# Reshaping a minibinder's interface with a bacterial monooxygenase family protein

The starting design was a helical minibinder of 83 residues. It laid helix 3 across strands and a helix of its target, an antibiotic biosynthesis monooxygenase family protein from Sporolactobacillaceae, while helices 2 and 4 added salt bridges.

Target sequence: MFVTNACFEVDKAGEDRLKAKARKNEQDIQGASGLVSYECWRTDHKDTIEYVFVSKWEKQDHFKAWISRDAHVEEHKARRQRKKESGVEPQYPFKKTLRFYEVVEPDQTEQV

Starting binder: QSLLDMTEKELEELMEEIKKMDEEEILKIARKYLDEAENESPEAQLLAMGFPFLVVEGDPDELDQDLEALLEMARELRKERNQ

Structure prediction before any mutation:
């Protein structure tokens, strides 16, 4: 199994943007082919908030198909249009870190 | 040519071109780099996945920040490859 860990850190004043992203990410990923599980983790730091989006996939190729799918083009266009019409500029940039993992099955791996 | 094989200058020039692209063009470029990394090192494959994950899945108004994160990811993966 292939695991992705997408960490987003933002100043505490910017948490609402990150909450909205978390809701959108969960909606978009529902029913994705090969998805085993999806979670969003949150923790506080002194001056920032950290969200970690964790997705587990049957195979790496499922994740590759997910991140490169056609459905995102129209959604990106719609988000860009709504942003221009609202006139609201994001003030709090996200610090993004990506890590990828394989699942270790200790008892089963040792027996195989 | 994988993203990991580009020089810093080449990668910066690509980032400037990406800023001029629409979402459809960016997705085509992301698919191209995923395909080109298919038979490359693990580090090259990770960077090719990082590009669409940061840039295409990100908010459109965060593109500059996403591209800077991609540059940093490339630097880290080049260090790992050279170990």
């Amino acid at each position: 199994m292939f695991v992705t860990n997408a960490c987003f850190e933002v100043d505490k004043a910017g948490e609402d943007r990150l909450k909205a992203k978390a809701r959108k990410n969960e909606q978009d990923i529902q029913g994705a082919s090969g998805l085993v599980s999806y979670e969003c983790w949150r923790t506080d730091h002194k001056d920032t908030i950290e969200y970690v989006f964790v997705s587990k996939w049957e195979k790496q190729d499922h994740f590759k198909a997910w991140i490169s799918r056609d459905a995102h083009v129209e959604e990106h266009k719609a988000r860009r249009q709504r942003k221009k019409e609202s006139g609201v500029e994001p003030q709090y940039p996200f610090k993004k870190t990506l890590r990828f993992y394989e699942v270790v099955e200790p008892d089963q791996t040792e027996q195989v | 040519q994988s993203l990991l094989d580009m020089t810093e200058k080449e990668l910066e020039e690509l980032m400037e071109e990406i800023k001029k692209m629409d979402e459809e063009e960016i997705l085509k470029i992301a698919r191209k780099y995923l395909d080109e990394a298919e038979n490359e090192s693990p580090e090259a494959q990770l960077l090719a996945m990082g590009f669409p994950f940061l840039v295409v899945e990100g908010d459109p108004d965060e593109l500059d920040q996403d591209l800077e994160a991609l540059l940093e990811m490339a630097r880290e993966l080049r260090k790992e490859r050279n170990q």

All structures were computed, so every effect on binding is a prediction, not a measurement.

## Helix 2 and the target's helical surface

The first mutant was S2L/E23P. Binder Ser2 had no steady partner, while Glu23 lay against target His76 and paired with Arg80. The result was a large predicted loss. The mutant could not be placed reliably on the target, leaving the cause unclear, and the start remained the running best.

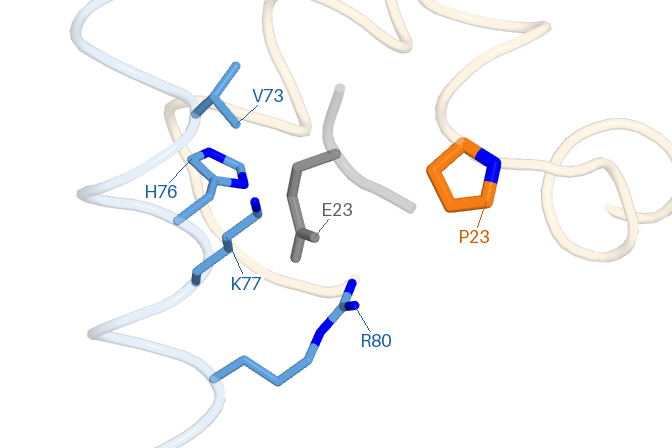
E23P laid onto the earlier pose near target Val73, His76, Lys77 and Arg80, with the old side chain gray, the new one orange and target residues blue. Throughout, dashed lines are the polar contacts of just the one model drawn; the description keeps to bonds found in a majority of the models.

R31T replaced a binder arginine that hydrogen-bonded to the backbone of target Ser68 and formed a salt bridge with Asp70. It underperformed in silico. No dependable pose emerged, but short, neutral threonine probably could not reproduce those interactions.

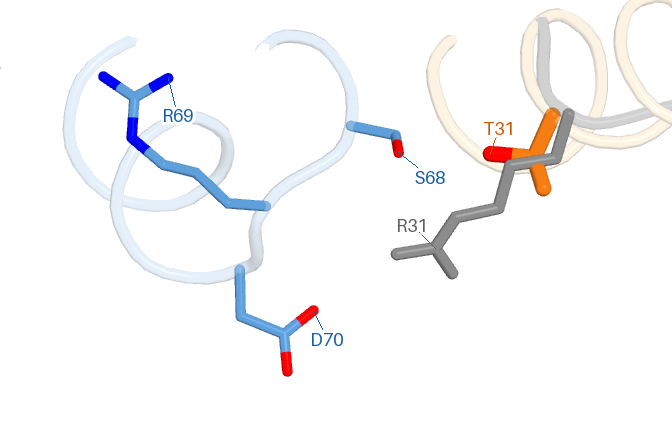
R31T beside target Ser68, Arg69 and Asp70.

R31Y/L54I changed the same arginine along with binder Leu54, which rested on target Lys96. The pair was computed to be strongly unfavorable. Its placement was uncertain, though losing the charge opposite target Asp70 may have contributed.

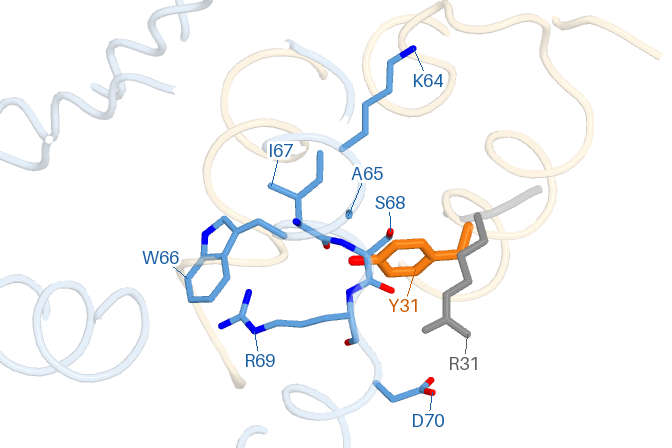
R31Y laid onto the earlier pose, alongside target Lys64 through Asp70.

## Helix 3 and the hydrophobic patch

In F53I/V56I, binder Phe53 had touched target Ala6, Ile67 and Leu98, while Val56 had touched target His72 and made a backbone hydrogen bond to His76. The replacements were predicted to be damaging. No clear binding mode remained; isoleucine may have filled the ring's space poorly, but neither change was tested alone.

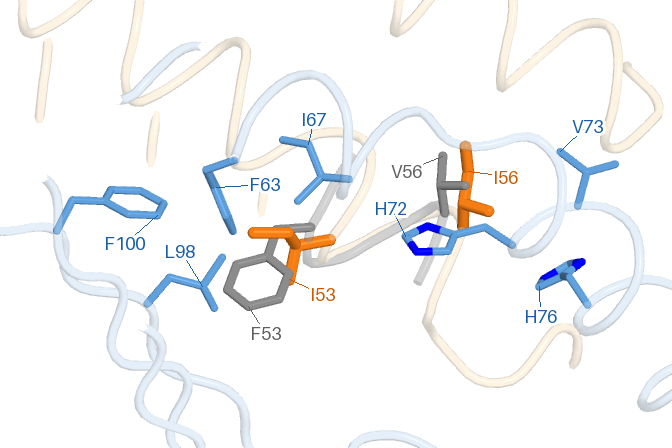
F53I/V56I among target Phe63, Ile67, His72, His76 and Leu98.

M49H/D61F altered binder Met49, nestled among target Phe2, Gln60, Phe63, Lys64 and Phe100, and binder Asp61, which paired with target Lys83 and touched Pro90. A large predicted loss followed, with no trustworthy pose. Polar histidine plausibly suited the aromatic pocket less than flexible, nonpolar methionine, although D61F may have shared the blame.

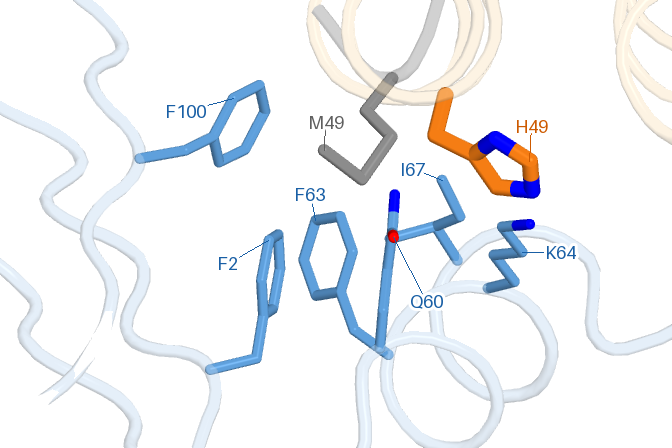
M49H amid target Phe2, Gln60, Phe63, Lys64, Ile67 and Phe100.

L46E/E57D changed binder Leu46, which lay on target Phe100, and binder Glu57, which paired with target Arg69 and hydrogen-bonded to His72. This mutant outperformed the start in silico and became the running best. Glu46 still touched Phe100. Asp57 kept the His72 bond, switched its salt bridge to target Lys21 and added a backbone hydrogen bond to Arg79. The shorter acid may have fitted this basic region better, though its contribution was not isolated.

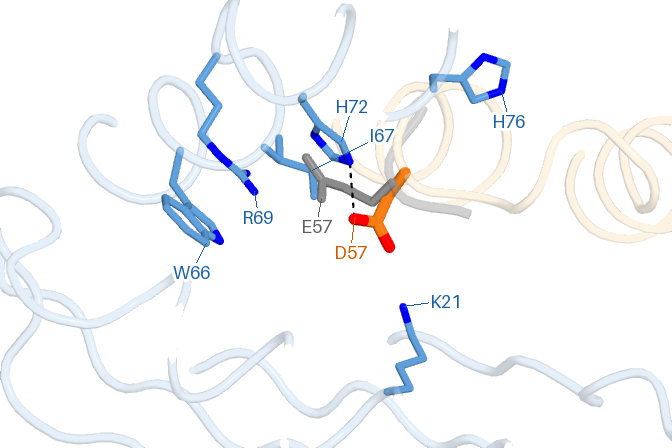
E57D near target Lys21, Arg69, His72 and His76.

## The charged rim

E23P then returned alone, replacing a binder glutamate that now contacted target His76, Lys77 and Arg80. It was predicted to be tolerated, with no clear change, and was not kept. Proline touched the same residues, suggesting that the salt bridge was dispensable. The earlier loss might therefore have reflected S2L or the different background.

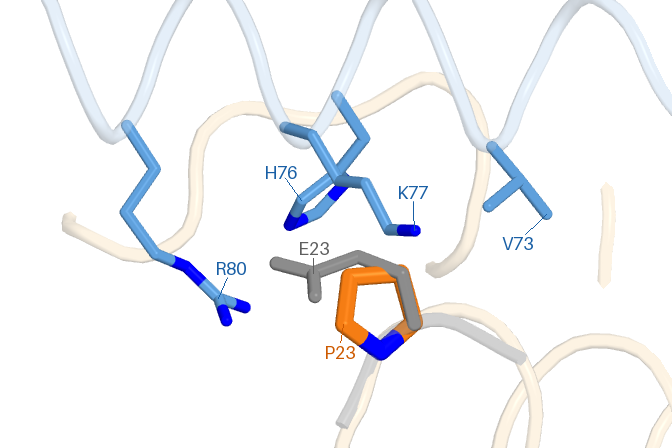
E23P against target Val73, His76, Lys77 and Arg80.

G58E/D61G replaced binder Gly58, whose backbone hydrogen-bonded to target His76 and Arg79, and binder Asp61, which lay on target Lys83 and Pro90. It was computed to be unfavorable. Glu58 lost the Arg79 bond, Gly61 only grazed Lys83, and binder Phe53 slipped off target Ala6 and Phe8. Relocating a flexible glycine may have reshaped the loop and disturbed the core.

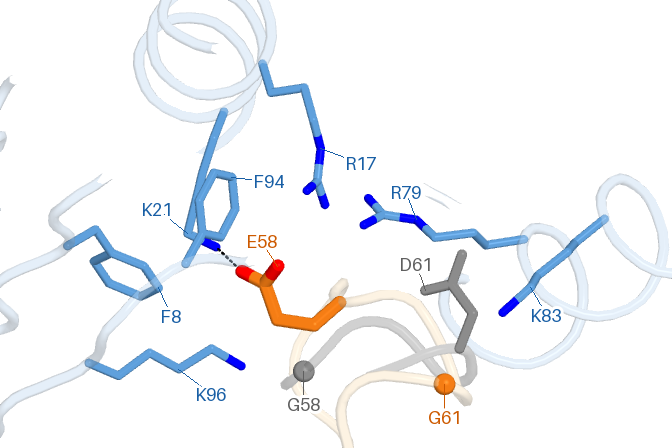
G58E/D61G with target Phe8, Arg17, Lys21, Arg79 and Lys83.

E23W/L27F put aromatic rings in place of binder Glu23, the partner of target Arg80, and binder Leu27, which touched target Ser68 and Val73. The mutant underperformed the running best in silico. Trp23 lay on target His76 and Arg80, and Phe27 on Ile67 and Val73, but binder Asp57 lost its bridge to target Lys21. The added bulk perhaps shifted the binder.

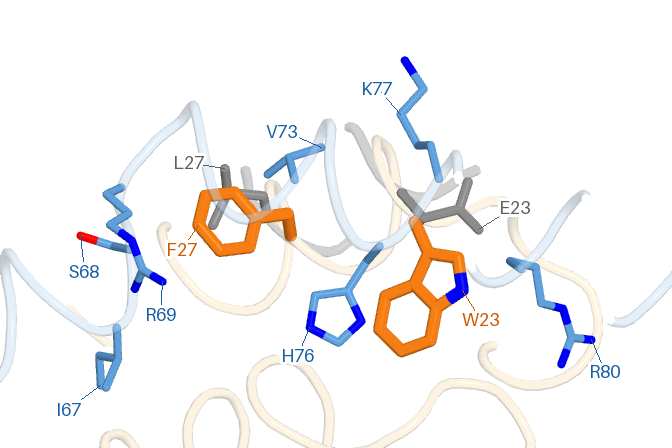
E23W/L27F facing target Ile67, Ser68, Val73, His76 and Arg80.

## The middle and end of helix 3

F53M/D66Y changed binder Phe53, seated on target Ala6, Phe8, Ile67 and Leu98, and binder Asp66, paired with target Lys96. It was predicted to be severely damaging. Met53 reached only Ile67, while Tyr66 lay on target Phe94 and Lys96 without a salt bridge. Both thinner packing and the missing charge could have mattered.

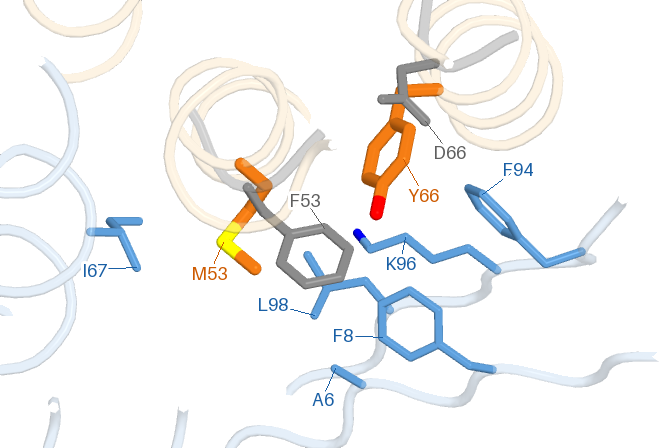
F53M/D66Y with target Ala6, Phe8, Ile67, Phe94, Lys96 and Leu98.

P52T replaced a proline within binder helix 3 that touched target Ile67. It brought a large predicted gain and was carried forward. Thr52 kept that contact and also reached target Ser68. Proline lacks the amide hydrogen needed for regular helical bonding, so threonine may have steadied the helix as well as broadened the packing.

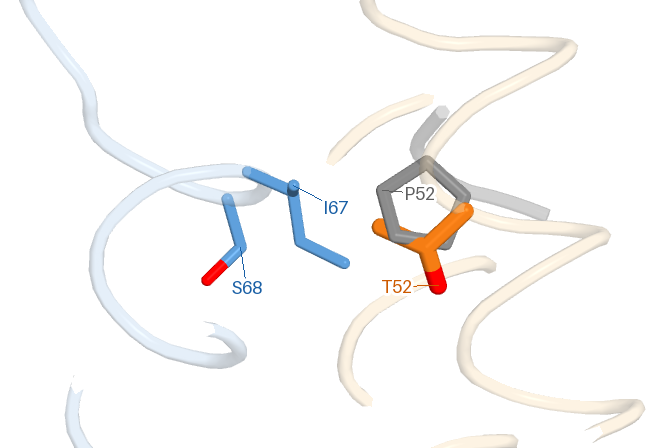
P52T beside target Ile67 and Ser68.

In V56L/D61E, binder Val56 had rested on target His72, and binder Asp61 had touched target Pro90 near the similarly charged Glu89. The pair was predicted to be advantageous and became the running best. The Leu56 backbone hydrogen-bonded to target His72 and His76, while Glu61 merely brushed Lys83. Binder Asp59 and Glu62 gained salt bridges to target Arg79 and Lys96, respectively. Leucine's greater helix propensity, relief of charge repulsion, or both may have helped.

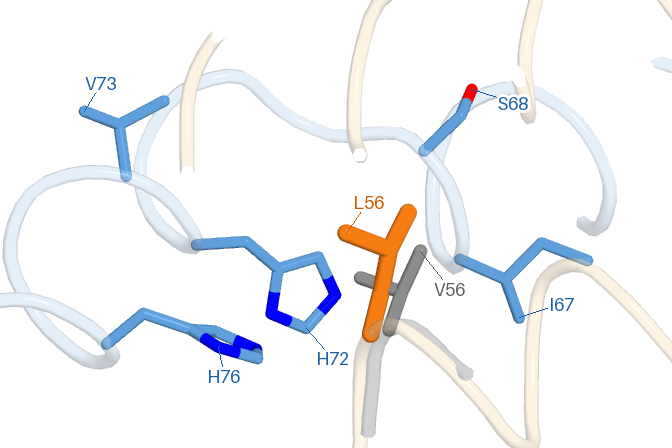
V56L near target Ile67, Ser68, His72, Val73 and His76.

T52L/L56I exchanged binder Thr52, on target Ile67 and Ser68, and binder Leu56, bonded to target His72 and His76. The outcome was a predicted loss. Leu52 no longer met Ser68, and Ile56 touched His72 without the backbone bonds. Isoleucine branches close to the backbone and may have distorted it, though the larger residue at position 52 could also have interfered.

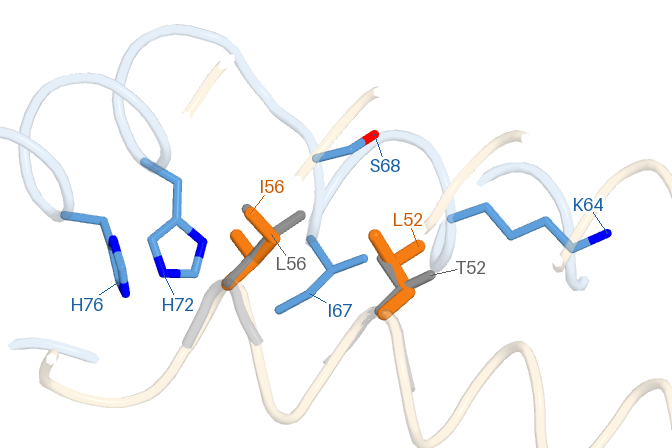
T52L/L56I with target Lys64, Ile67, Ser68, His72 and His76.

## The flanks on helices 2 and 4

E23D shortened the binder glutamate that touched target Val73, His76 and Lys77 and paired with Arg80. It was computed to be neutral and was not adopted. Asp23 kept the salt bridge and hydrogen-bonded to His76, which perhaps offset losing Lys77.

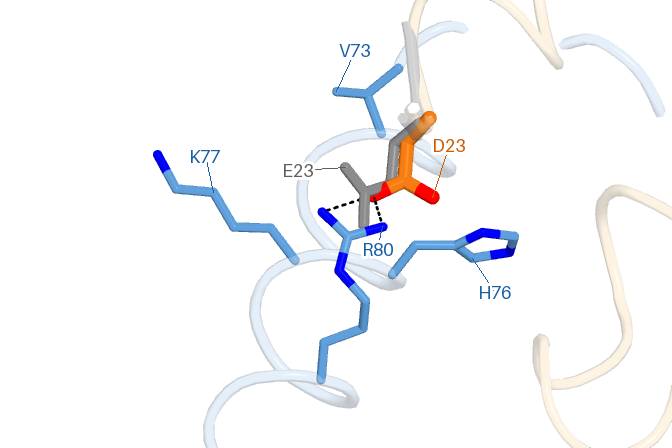
E23D beside target Val73, His76, Lys77 and Arg80.

L54Y/E61Y replaced binder Leu54, on target Lys96, and binder Glu61, in faint contact with target Lys83. It underperformed in silico. Tyr54 hydrogen-bonded to the Lys96 backbone and Tyr61 lay on target Glu89 and Pro90, but binder Leu56 lost its bond to target His72. The new peripheral contacts may have come at the expense of helix 3's seating.

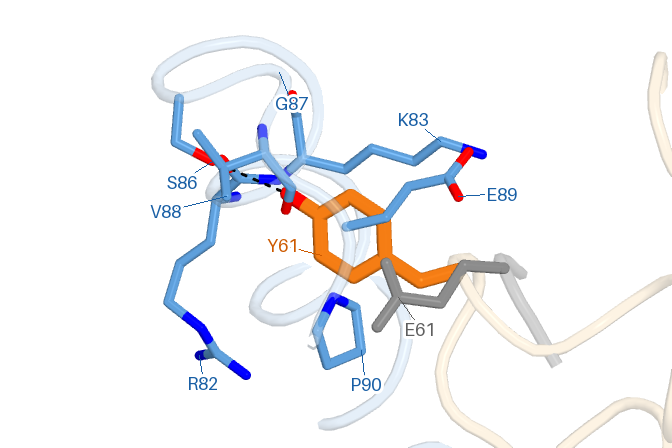
E61Y near target Arg82, Lys83, Glu89 and Pro90.

E23Y removed the binder acid opposite target Arg80. The replacement was predicted to be tolerated, without benefit, and the running best stood. Tyr23 hydrogen-bonded to the backbone of target Arg69 and lay along His72, Val73 and His76, apparently an even trade.

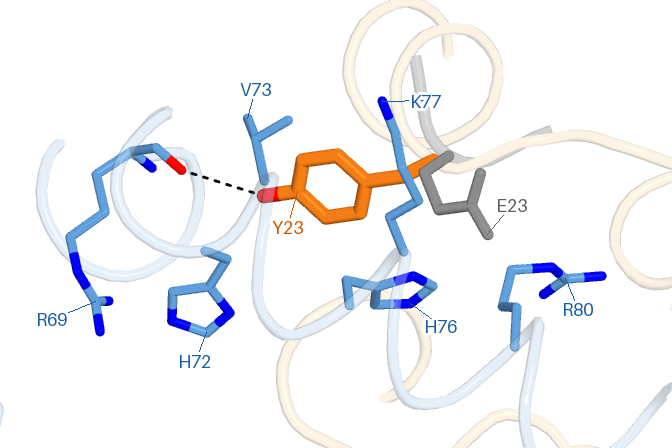
E23Y among target Arg69, His72, Val73, His76 and Arg80.

R31M/E61Q neutralized binder Arg31, linked to target Ser68 and Asp70, and binder Glu61, which skimmed target Lys83. The combination was computed to be unfavorable. Gln61 settled on target Lys83 and Pro90, but Met31 scarcely reached Ser68. As with the other replacements of Arg31, losing its polar bonds was a likely cause.

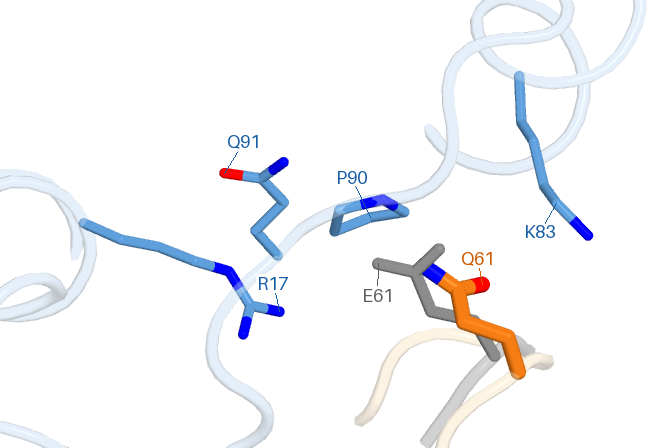
E61Q with target Arg17, Lys83, Pro90 and Gln91.

## The whole interface

The best design overall was L46E/P52T/V56L/E57D/D61E, a large predicted gain over the start, with a confidently modeled interface.

Final binder: QSLLDMTEKELEELMEEIKKMDEEEILKIARKYLDEAENESPEAQELAMGFTFLVLDGDPEELDQDLEALLEMARELRKERNQ

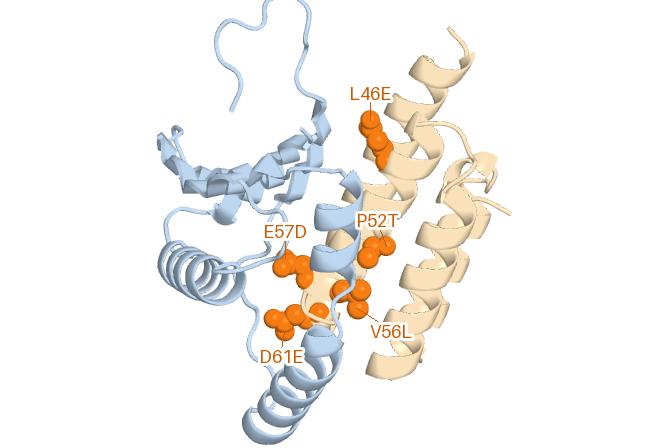
The final complex, with the target pale blue, the binder pale orange and side chains that differ from the start as orange spheres.

The predictions favored a nonpolar core on binder helix 3, with methionine at position 49 among the target's phenylalanines and phenylalanine at 53 against target Ala6, Phe8, Ile67 and Leu98. Threonine in place of proline at binder position 52 was the only gain traced to a single replacement. Support for the core residues, and for binder Glu46, Leu56, Asp57 and Glu61, came from paired changes.

Around that core, the models favored complementary charges: binder Arg31 facing target Asp70, and acids at binder positions 57, 59, 62 and 66 facing target Lys21, Arg79, Arg17 and Lys96. Binder position 23 accepted proline, aspartate or tyrosine. The predictions argued most directly against removing binder Arg31. More tentatively, they disfavored histidine at 49, losing the ring at 53, isoleucine at 56, replacing Gly58, and adding aromatic bulk at 27, 54, 61 or 66.